Student: The target is a putative short-chain dehydrogenase/reductase from Actinomycetes, and the binder is a nanobody, numbered sequentially like the target.

Target sequence: MTLDGKSVVITGAATGIGRGITECVVKAGARVTLVGRREEPLRDLADRYGPAVAYVAQDVSAPGAAERIVATAADRFGGVDAVVNNAGLARFGRLDESDPALFDAMFAVNVRAPAELVRRALPHLRARRGSVVNISSVGAVLSMPGRSFYGATKAALNSLTRSLARELAPDVRVNAIMPGPVDTPMWNETGLDEAATERLRVDLRSSTPMGRFGEDTEIGRWVCMLLDPESSGWVTGALIPVDGGRTA

Starting nanobody: QVQLVESGGGLVQAGDSLRLSCAASGRTTDDFLMAWFRQAPGKEREFVAAILLSSGNTYYADSVRGRFTISKDNAKNTVNLRMNSLKSEDTAIYYCAAYRIDGDVPDELGELIYYWGQGTQVTVSS

A model of the two together, with the target as the first chain:
Amino acid sequence: MTLDGKSVVITGAATGIGRGITECVVKAGARVTLVGRREEPLRDLADRYGPAVAYVAQDVSAPGAAERIVATAADRFGGVDAVVNNAGLARFGRLDESDPALFDAMFAVNVRAPAELVRRALPHLRARRGSVVNISSVGAVLSMPGRSFYGATKAALNSLTRSLARELAPDVRVNAIMPGPVDTPMWNETGLDEAATERLRVDLRSSTPMGRFGEDTEIGRWVCMLLDPESSGWVTGALIPVDGGRTA
Amino acid sequence: QVQLVESGGGLVQAGDSLRLSCAASGRTTDDFLMAWFRQAPGKEREFVAAILLSSGNTYYADSVRGRFTISKDNAKNTVNLRMNSLKSEDTAIYYCAAYRIDGDVPDELGELIYYWGQGTQVTVSS
């Protein structure tokens, strides 16, 4: 797999799954525009990778965000070959405890922002026969009490993926990955001791047939495959679980 | 929004039992972890016990294992900590906490969502 010289925009790029995506895409030879709300994690990551990486501290749902992101990638790297929509907002609660404003916010970040970014990048993507990878979730297809708004946004993102794949073919491929549970640094924020944390992690992964959390780079390698036309040039409209069997 | 209020603290003798309660106003979801922490004078806050609401699975610090029991009372919407065989080392302010714990939460924008109570004092005299 190689993305040598390709210009890739990655939203939600500096934390969580986004770190693993960024690592894999940079290692594949791409030039990357990192997008996220907080400048410090972005700057730290860009410093680590050097001149192949630019960043934009930007809320993807803000007015004019897509224009600024695409302009930065075009100014720095000459255009956009690919978009990875990974930025997401998750707020959970049972229906009768949930604020309608959270619904709107999650749709703005998880659905509208991906659509707008692709729309603004589209002249570049068409000219370069580029691709889009949307980071969805197993929550799009699993019934999970307390997660109904989030699941609805990821199901909508899946629908958007399939529709845009047909609409933008043959010039632009559009696919989604549906991650299951991935190991992230958030576990160190609970305050539980190491032994309790490990036992909790064992319990949480019991619903995953492969018996472990995924690694962020396991998602990242699939992103690289879907962005590379040599590997996946006949793949568009796919909704691919990368979830250790969670949704099987 | 979840608000947590602890109760049941007090002064007891070493070897006694005591029951703390954490009342949640607002509704918690099945994927919440409810926990007790404690802070003794001059020490950092330390983990005591937790219960995962979805499964009922419980987790204990080594220092309290076998002596303390955490449980959920769905009818009262409370989480209880029964403390047996109390020692002077158990003297502390005890705090109830609630977190969302889920291995597939998007990390980029997700901070751990948590709520803390005000604490209740437990004093164990020798």
């Amino acid at each position: 797999m190689t993305l040598d010289g390709k210009s890739v925009v990655i939203t939600g790029a500096a934390t969580g799954i986004g770190r693993g995506i960024t690592e894999c895409v940079v290692k594949a030879g791409a030039r990357v525009t990192l997008v996220g709300r907080r400048e410090e994690p972005l700057r730290d990551l860009a410093d680590r990778y050097g001149p192949a990486v630019a960043y934009v501290a930007q809320d993807v749902s803000a007015p004019g965000a897509a224009e600024r992101i695409v302009a930065t990638a075009a100014d720095r790297f000459g255009g956009v070959d690919a978009v990875v929509n990974n930025a997401g907002l998750a707020r959970f609660g049972r229906l009768d405890e949930s604020d309608p404003a959270l619904f709107d916010a999650m749709f703005a970040v998880n659905v509208r922002a991906p659509a707008e970014l692709v729309r603004r990048a589209l002249p570049h993507l068409r000219a370069r026969r580029g691709s889009v990878v949307n980071i969805s979730s197993v929550g799009a297809v699993l019934s999970m009490p307390g997660r109904s708004f989030y699941g609805a946004t990821k199901a909508a993102l899946n629908s958007l993926t399939r529709s845009l794949a047909r609409e933008l073919a043959p010039d632009v491929r559009v696919n989604a990955i549906m991650p299951g549970p991935v190991d992230t640094p958030m576990w160190n924020e609970t305050g539980l001791d190491e032994a309790a944390t490990e036992r909790l992690r064992v319990d949480l992964r019991s619903s995953t047939p492969m018996g472990r959390f995924g690694e962020d780079t396991e998602i990242g390698r699939w992103v690289c495959m879907l962005l590379d036309p040599e590997s996946s040039g006949w793949v568009t409209g796919a909704l691919i679980p990368v979830d250790g069997g969670r949704t099987a | 929004q979840v608000q947590l209020v602890e109760s049941g603290g007090g002064l007891v003798q070493a070897g006694d039992s005591l029951r703390l309660s954490c009342a949640a106003s607002g509704r918690t979801t099945d994927d919440f972890l409810m926990a007790w922490f404690r802070q003794a004078p001059g020490k950092e806050r330390e983990f005591v016990a937790a219960i995962l609401l979805s499964s009922g699975n419980t987790y204990y610090a080594d220092s309290v294992r076998g002596r303390f029991t955490i449980s959920k009372d769905n009818a009262k919407n409370t989480v209880n900590l029964r403390m047996n065989s109390l020692k002077s080392e158990d003297t502390a302010i005890y705090y109830c906490a609630a977190y969302r714990i889920d291995g597939d939460v998007p990390d980029e924008l997700g901070e751990l969502i948590y709520y803390w109570g005000q604490g209740t004092q437990v004093t164990v005299s020798s």

What is the site like?

Tutor: It spans target helices and loops, mixing hydrophobic Phe92, Trp187, Leu192 and Leu200 with charged Arg94, Arg147 and Asp203. Every structure here, and every gain, loss or tie, is computed rather than measured. Each step is compared with the parent, the best design so far.

Student: The binder's CDR2 Tyr59 lies against target Arg199, Leu200 and Asp203, hydrogen-bonding to the last. Its CDR3 Asp102 forms a salt bridge with target Arg147. Can I order Y59I+D102E without risking binding?

Tutor: No, predicted binding drops, and no reliable pose emerges. Isoleucine lacks tyrosine's ring and hydroxyl, and glutamate lengthens the acid, but either replacement could be responsible.

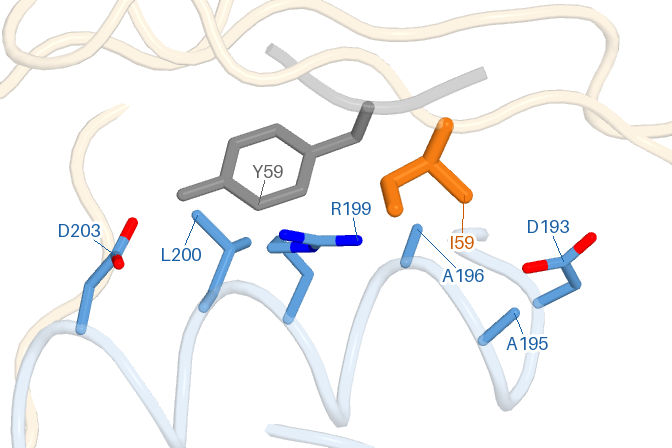
Y59I near target Arg199, Leu200 and Asp203, with the old side chain gray, the new one orange and target residues blue. Here and below, any dashes link polar atoms that lie close in one sampled model; the description keeps to bonds found in a majority of the models.

Student: CDR1 Thr29 rests on target Arg94. Is T29F an upgrade?

Tutor: Yes, a predicted upgrade, and it becomes the parent. Phe29 makes no lasting target contact, but binder Thr28 now meets Arg94 and hydrogen-bonds to target Glu97. The ring may help indirectly, by repositioning the loop.

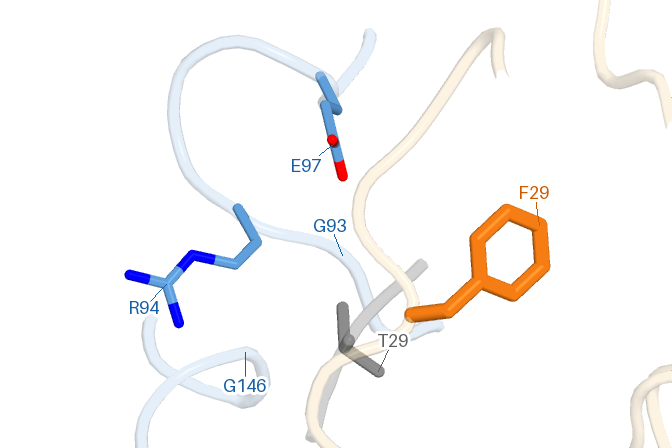
T29F near target Arg94 and Glu97.

Student: Binder Tyr59 still holds target Arg199, Leu200 and Asp203. Keep, cut or indifferent on Y59W?

Tutor: Cut; predicted binding falls sharply, with no trustworthy pose. Tryptophan is aromatic but bulkier and lacks the hydroxyl, so this spot seems to need tyrosine's particular shape and hydrogen bond.

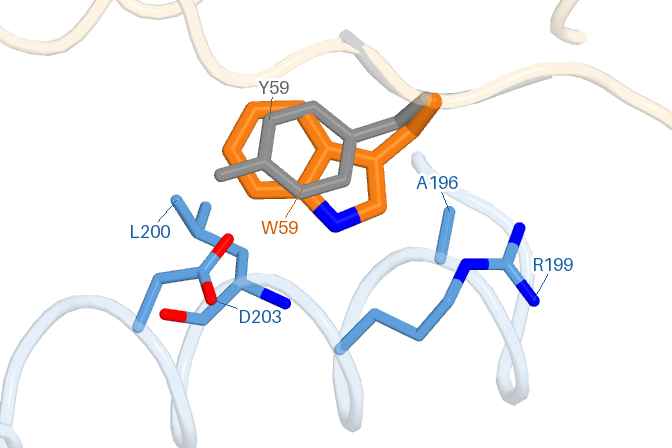
Y59W laid onto the earlier pose, near target Arg199, Leu200 and Asp203.

Student: CDR3 Leu109 sits against target Gly88. Does L109F make the binder stick better?

Tutor: No, modelled binding worsens. Phe109 lies against target Arg37 instead, and the pose moves, perhaps because the ring does not fit leucine's space.

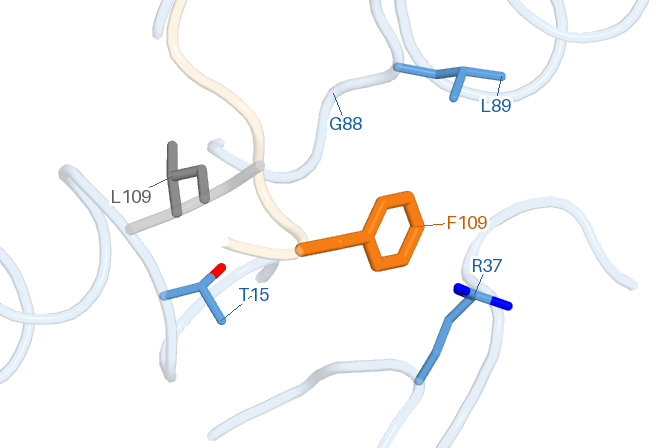
L109F near target Arg37 and Gly88, with the old binder laid onto the new pose.

Student: In CDR1, Thr28 touches target Arg94 and bonds to Glu97 through backbone and side chain, while Asp31 grazes target Arg147. Is T28N+D31N safe to order?

Tutor: No, binding is expected to drop. Asn28 keeps Arg94 and the backbone bond but loses the side-chain bond, and Asn31 bonds to the backbone of target Pro145. Losing either the hydroxyl or the negative charge could be the cost.

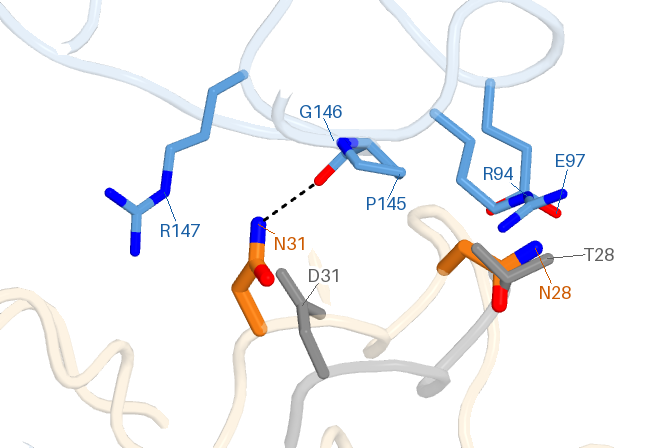
T28N+D31N near target Arg94, Glu97, Pro145 and Arg147.

Student: CDR3 Gly110 only brushes target Ala90. Does G110E improve on the parent?

Tutor: Yes, it is a computed upgrade and carries forward. Glu110 forms a salt bridge with target Arg37, which glycine cannot do. That probably drives the gain, though nearby CDR3 contacts also rearrange.

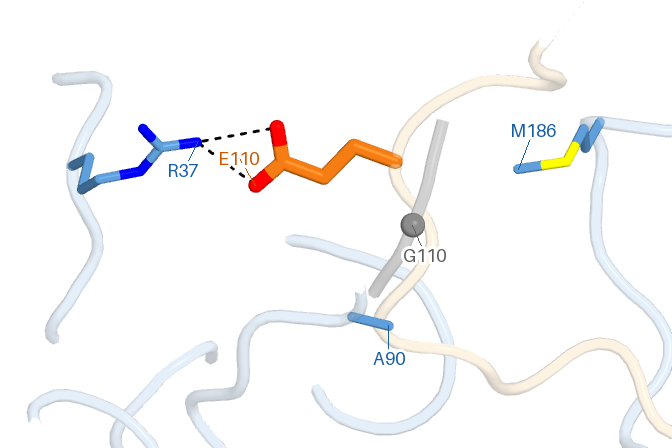
G110E near target Arg37, Ala90 and Met186.

Student: CDR3 Ile101 nestles against target Trp187. What is your call on I101L?

Tutor: Cut; predicted binding worsens. Leu101 keeps Trp187 and adds target Leu200, but binder Asp104 and Pro106 lose contacts. Isoleucine's branching near the backbone may hold the loop in a better shape.

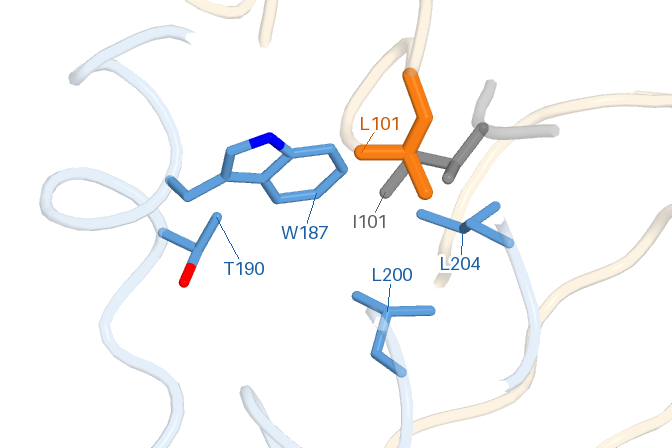
I101L near target Trp187 and Leu200.

Student: CDR3 Asp107 touches target Gly16 and Ile17, bonding to the latter's backbone. Does D107Y tighten binding?

Tutor: No, modelled binding stays about level, so the parent stands. Tyr107 meets target Ile17, Ile135 and Pro179, and hydrogen-bonds to Lys154 and the backbones of Ile135 and Ser136. These contacts apparently just compensate for those given up.

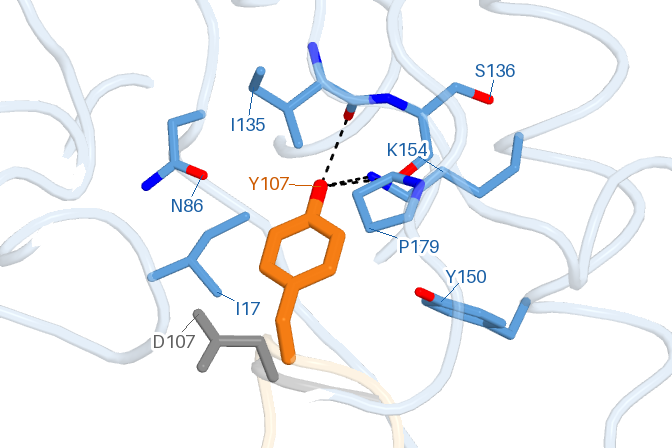
D107Y near target Ile17, Ile135, Ser136, Lys154 and Pro179.

Student: Binder Thr28 has its hydrogen bonds to target Glu97. Can I order T28I without losing binding?

Tutor: No, predicted binding drops. Ile28 has no stable target contact, and binder Asp30 loses its salt bridge with target Arg94. Isoleucine branches like threonine, which suggests the hydroxyl is what matters.

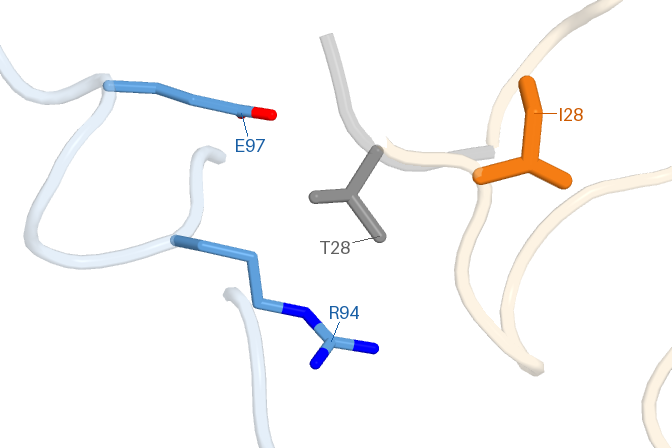
T28I near target Arg94 and Glu97.

Student: Back to binder Asp107, beside target Gly16 and Ile17. Is D107E an upgrade?

Tutor: No, it is a predicted sideways move, and Asp107 stays. Glu107 bonds to target Tyr150 and forms a salt bridge with Lys154, while binder Pro106 loses target Phe92 and Tyr150. The trade seems to come out even.

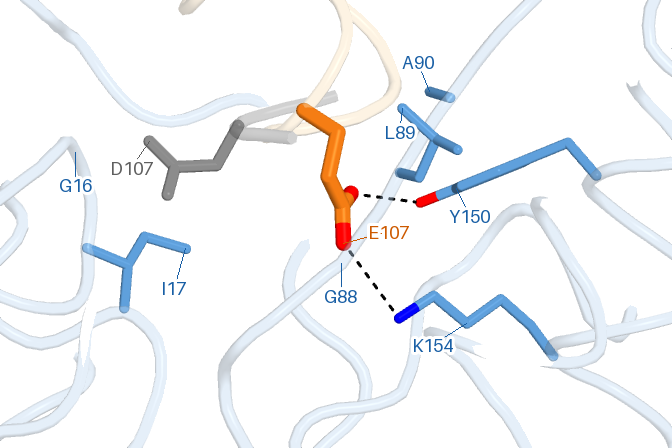
D107E near target Ile17, Tyr150 and Lys154.

Student: In CDR1, Thr28 bonds to target Glu97, and Leu33 presses on target Leu192 and Leu200. Keep or cut T28K+L33F?

Tutor: Cut; computed binding is far worse, and the pose becomes uncertain. Lysine removes the hydroxyl and puts positive charge near Arg94, while phenylalanine may crowd the leucines. Their effects cannot be separated.

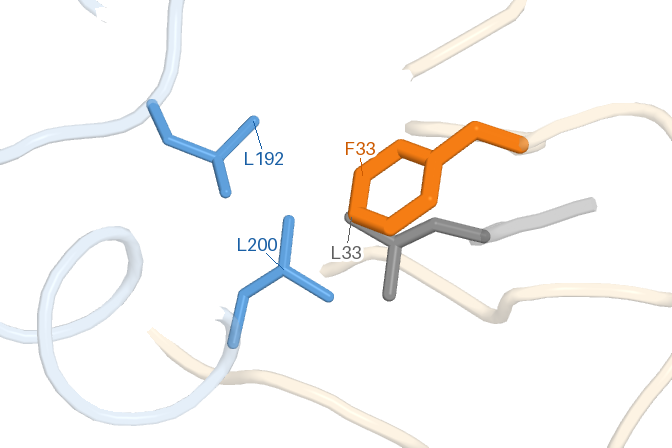
L33F, part of this pair, near target Leu192 and Leu200.

Student: Binder Leu109 now just skims target Ala90 and Met186. Does L109E help it stick?

Tutor: No, predicted binding weakens. Glu109 forms a salt bridge with target Arg37, but the pose shifts and other CDR3 contacts are lost. Phe109 also reached Arg37 and moved the pose, so leucine may help seat the loop.

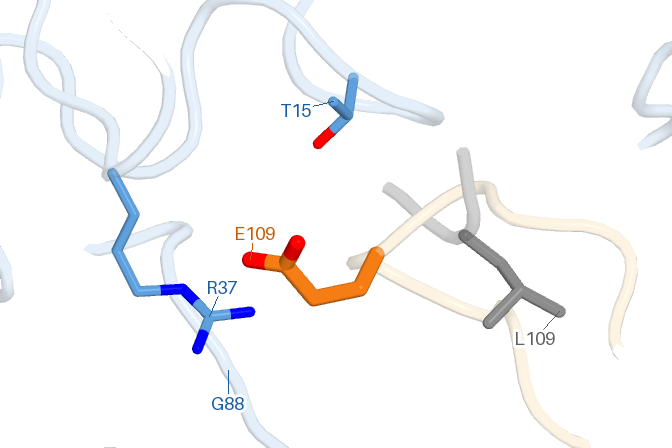
L109E near target Thr15, Arg37 and Gly88, with the old binder laid onto the new pose.

Student: CDR3 Gly103 makes only glancing contact with target Pro181, Leu204 and Phe213. Could I safely order G103I?

Tutor: Yes, binding is predicted to improve, making this the parent. Ile103 packs against those same residues, probably filling hydrophobic space that glycine leaves empty. The pose also adjusts, bringing binder Val105 against target Tyr150.

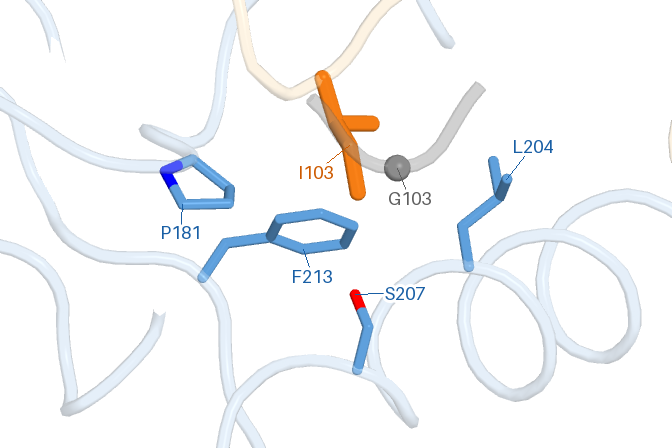
G103I near target Pro181, Leu204 and Phe213.

Student: Binder Asp107 now touches target Gly88, bonds to Tyr150 and pairs with Lys154. Is D107P an upgrade?

Tutor: No, it is a large predicted downgrade. Pro107 holds no consistent target contact, and the pose changes. Since tyrosine and glutamate are tolerated in an earlier parent, proline's rigid backbone and missing amide hydrogen may matter more than the lost charge.

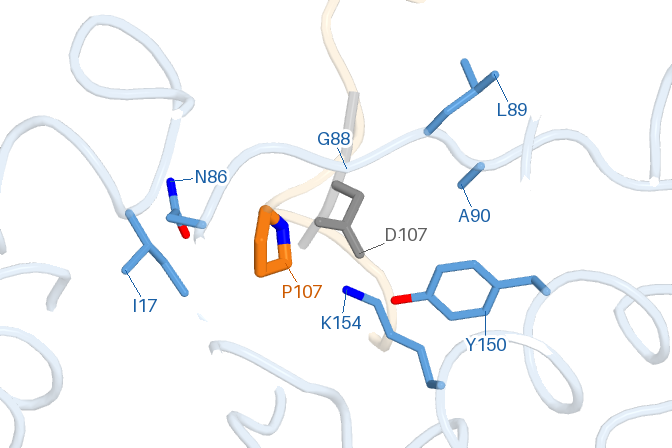
D107P near target Gly88, Tyr150 and Lys154.

Student: Binder Pro106 leans on target Ile17, and Asp107 still engages target Gly88, Tyr150 and Lys154. Your call on P106I+D107G?

Tutor: Keep; modelled binding improves, and the pair joins the parent. Ile106 packs against target Met186 and Trp187, while Gly107's backbone bonds to target Ile17 and Thr184. Binder Asp104 gains a salt bridge with target Arg147. A more flexible loop may settle better, but neither replacement can take the credit alone.

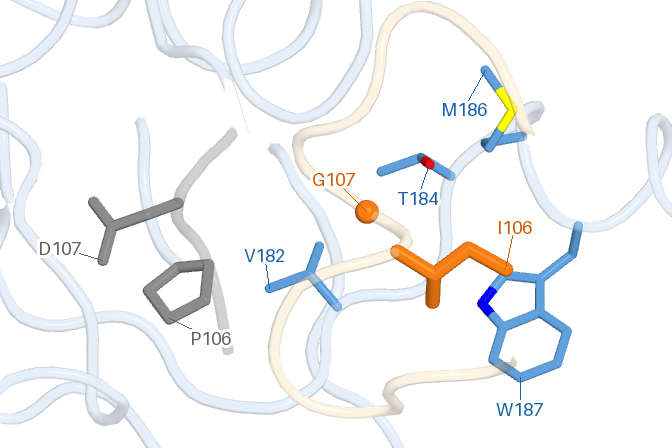
P106I+D107G near target Thr184, Met186 and Trp187, with the old binder laid onto the new pose.

Student: CDR3 Arg100 lies on target Phe92 and bonds to the backbones of Pro145 and Gly146. Does R100G strengthen binding?

Tutor: No, predicted binding worsens. Gly100 makes no dependable contact, and losing arginine's packing and hydrogen bonds is the likely reason.

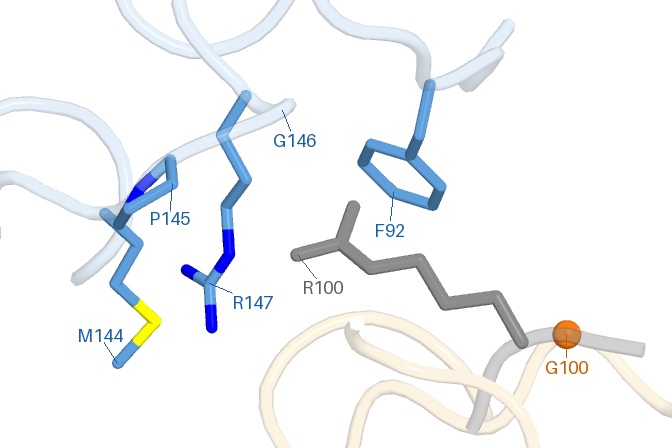
R100G near target Phe92, Pro145 and Gly146.

Student: Which design is best overall?

Tutor: The one carrying T29F+G103I+P106I+D107G+G110E. It is predicted to bind far better than the start, with a confidently modelled interface.

Final sequence: QVQLVESGGGLVQAGDSLRLSCAASGRTFDDFLMAWFRQAPGKEREFVAAILLSSGNTYYADSVRGRFTISKDNAKNTVNLRMNSLKSEDTAIYYCAAYRIDIDVIGELEELIYYWGQGTQVTVSS

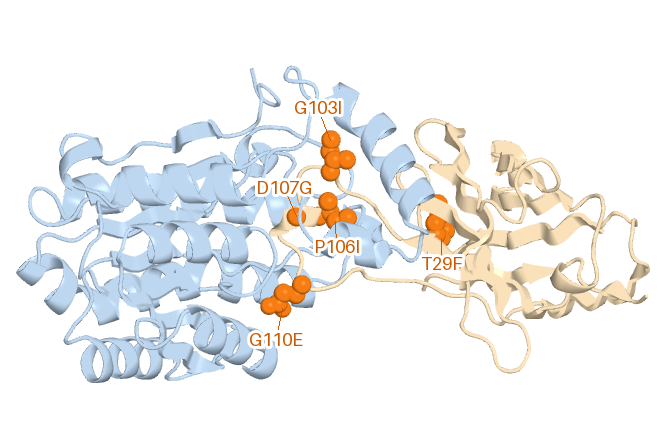
The final complex, with the target pale blue, the binder pale orange and side chains that differ from the start as orange spheres.

Student: So what does this target want from a binder?

Tutor: The predictions favor a CDR3 that combines branched hydrophobic side chains with well-placed charges. Binder Ile101 and Ile106 cover target Trp187, and Ile103 sits against Pro181 and Leu204. Binder Asp102 and Asp104 pair with target Arg147, and Glu110 with Arg37, while Arg100 grips target Phe92 and nearby backbone. Glycine suits binder position 107, at least alongside Ile106, and leucine suits 109.

Outside CDR3, they favor Thr28's hydroxyl for target Glu97, with Phe29 beside it, and Tyr59 for target Arg199, Leu200 and Asp203. Binder Leu33 and framework Phe47 cover target Leu192.

They argue against tryptophan at binder position 59, isoleucine at 28, leucine at 101, glycine at 100, proline at 107, and phenylalanine or glutamate at 109. A new contact is not enough if the rest of the loop pays for it.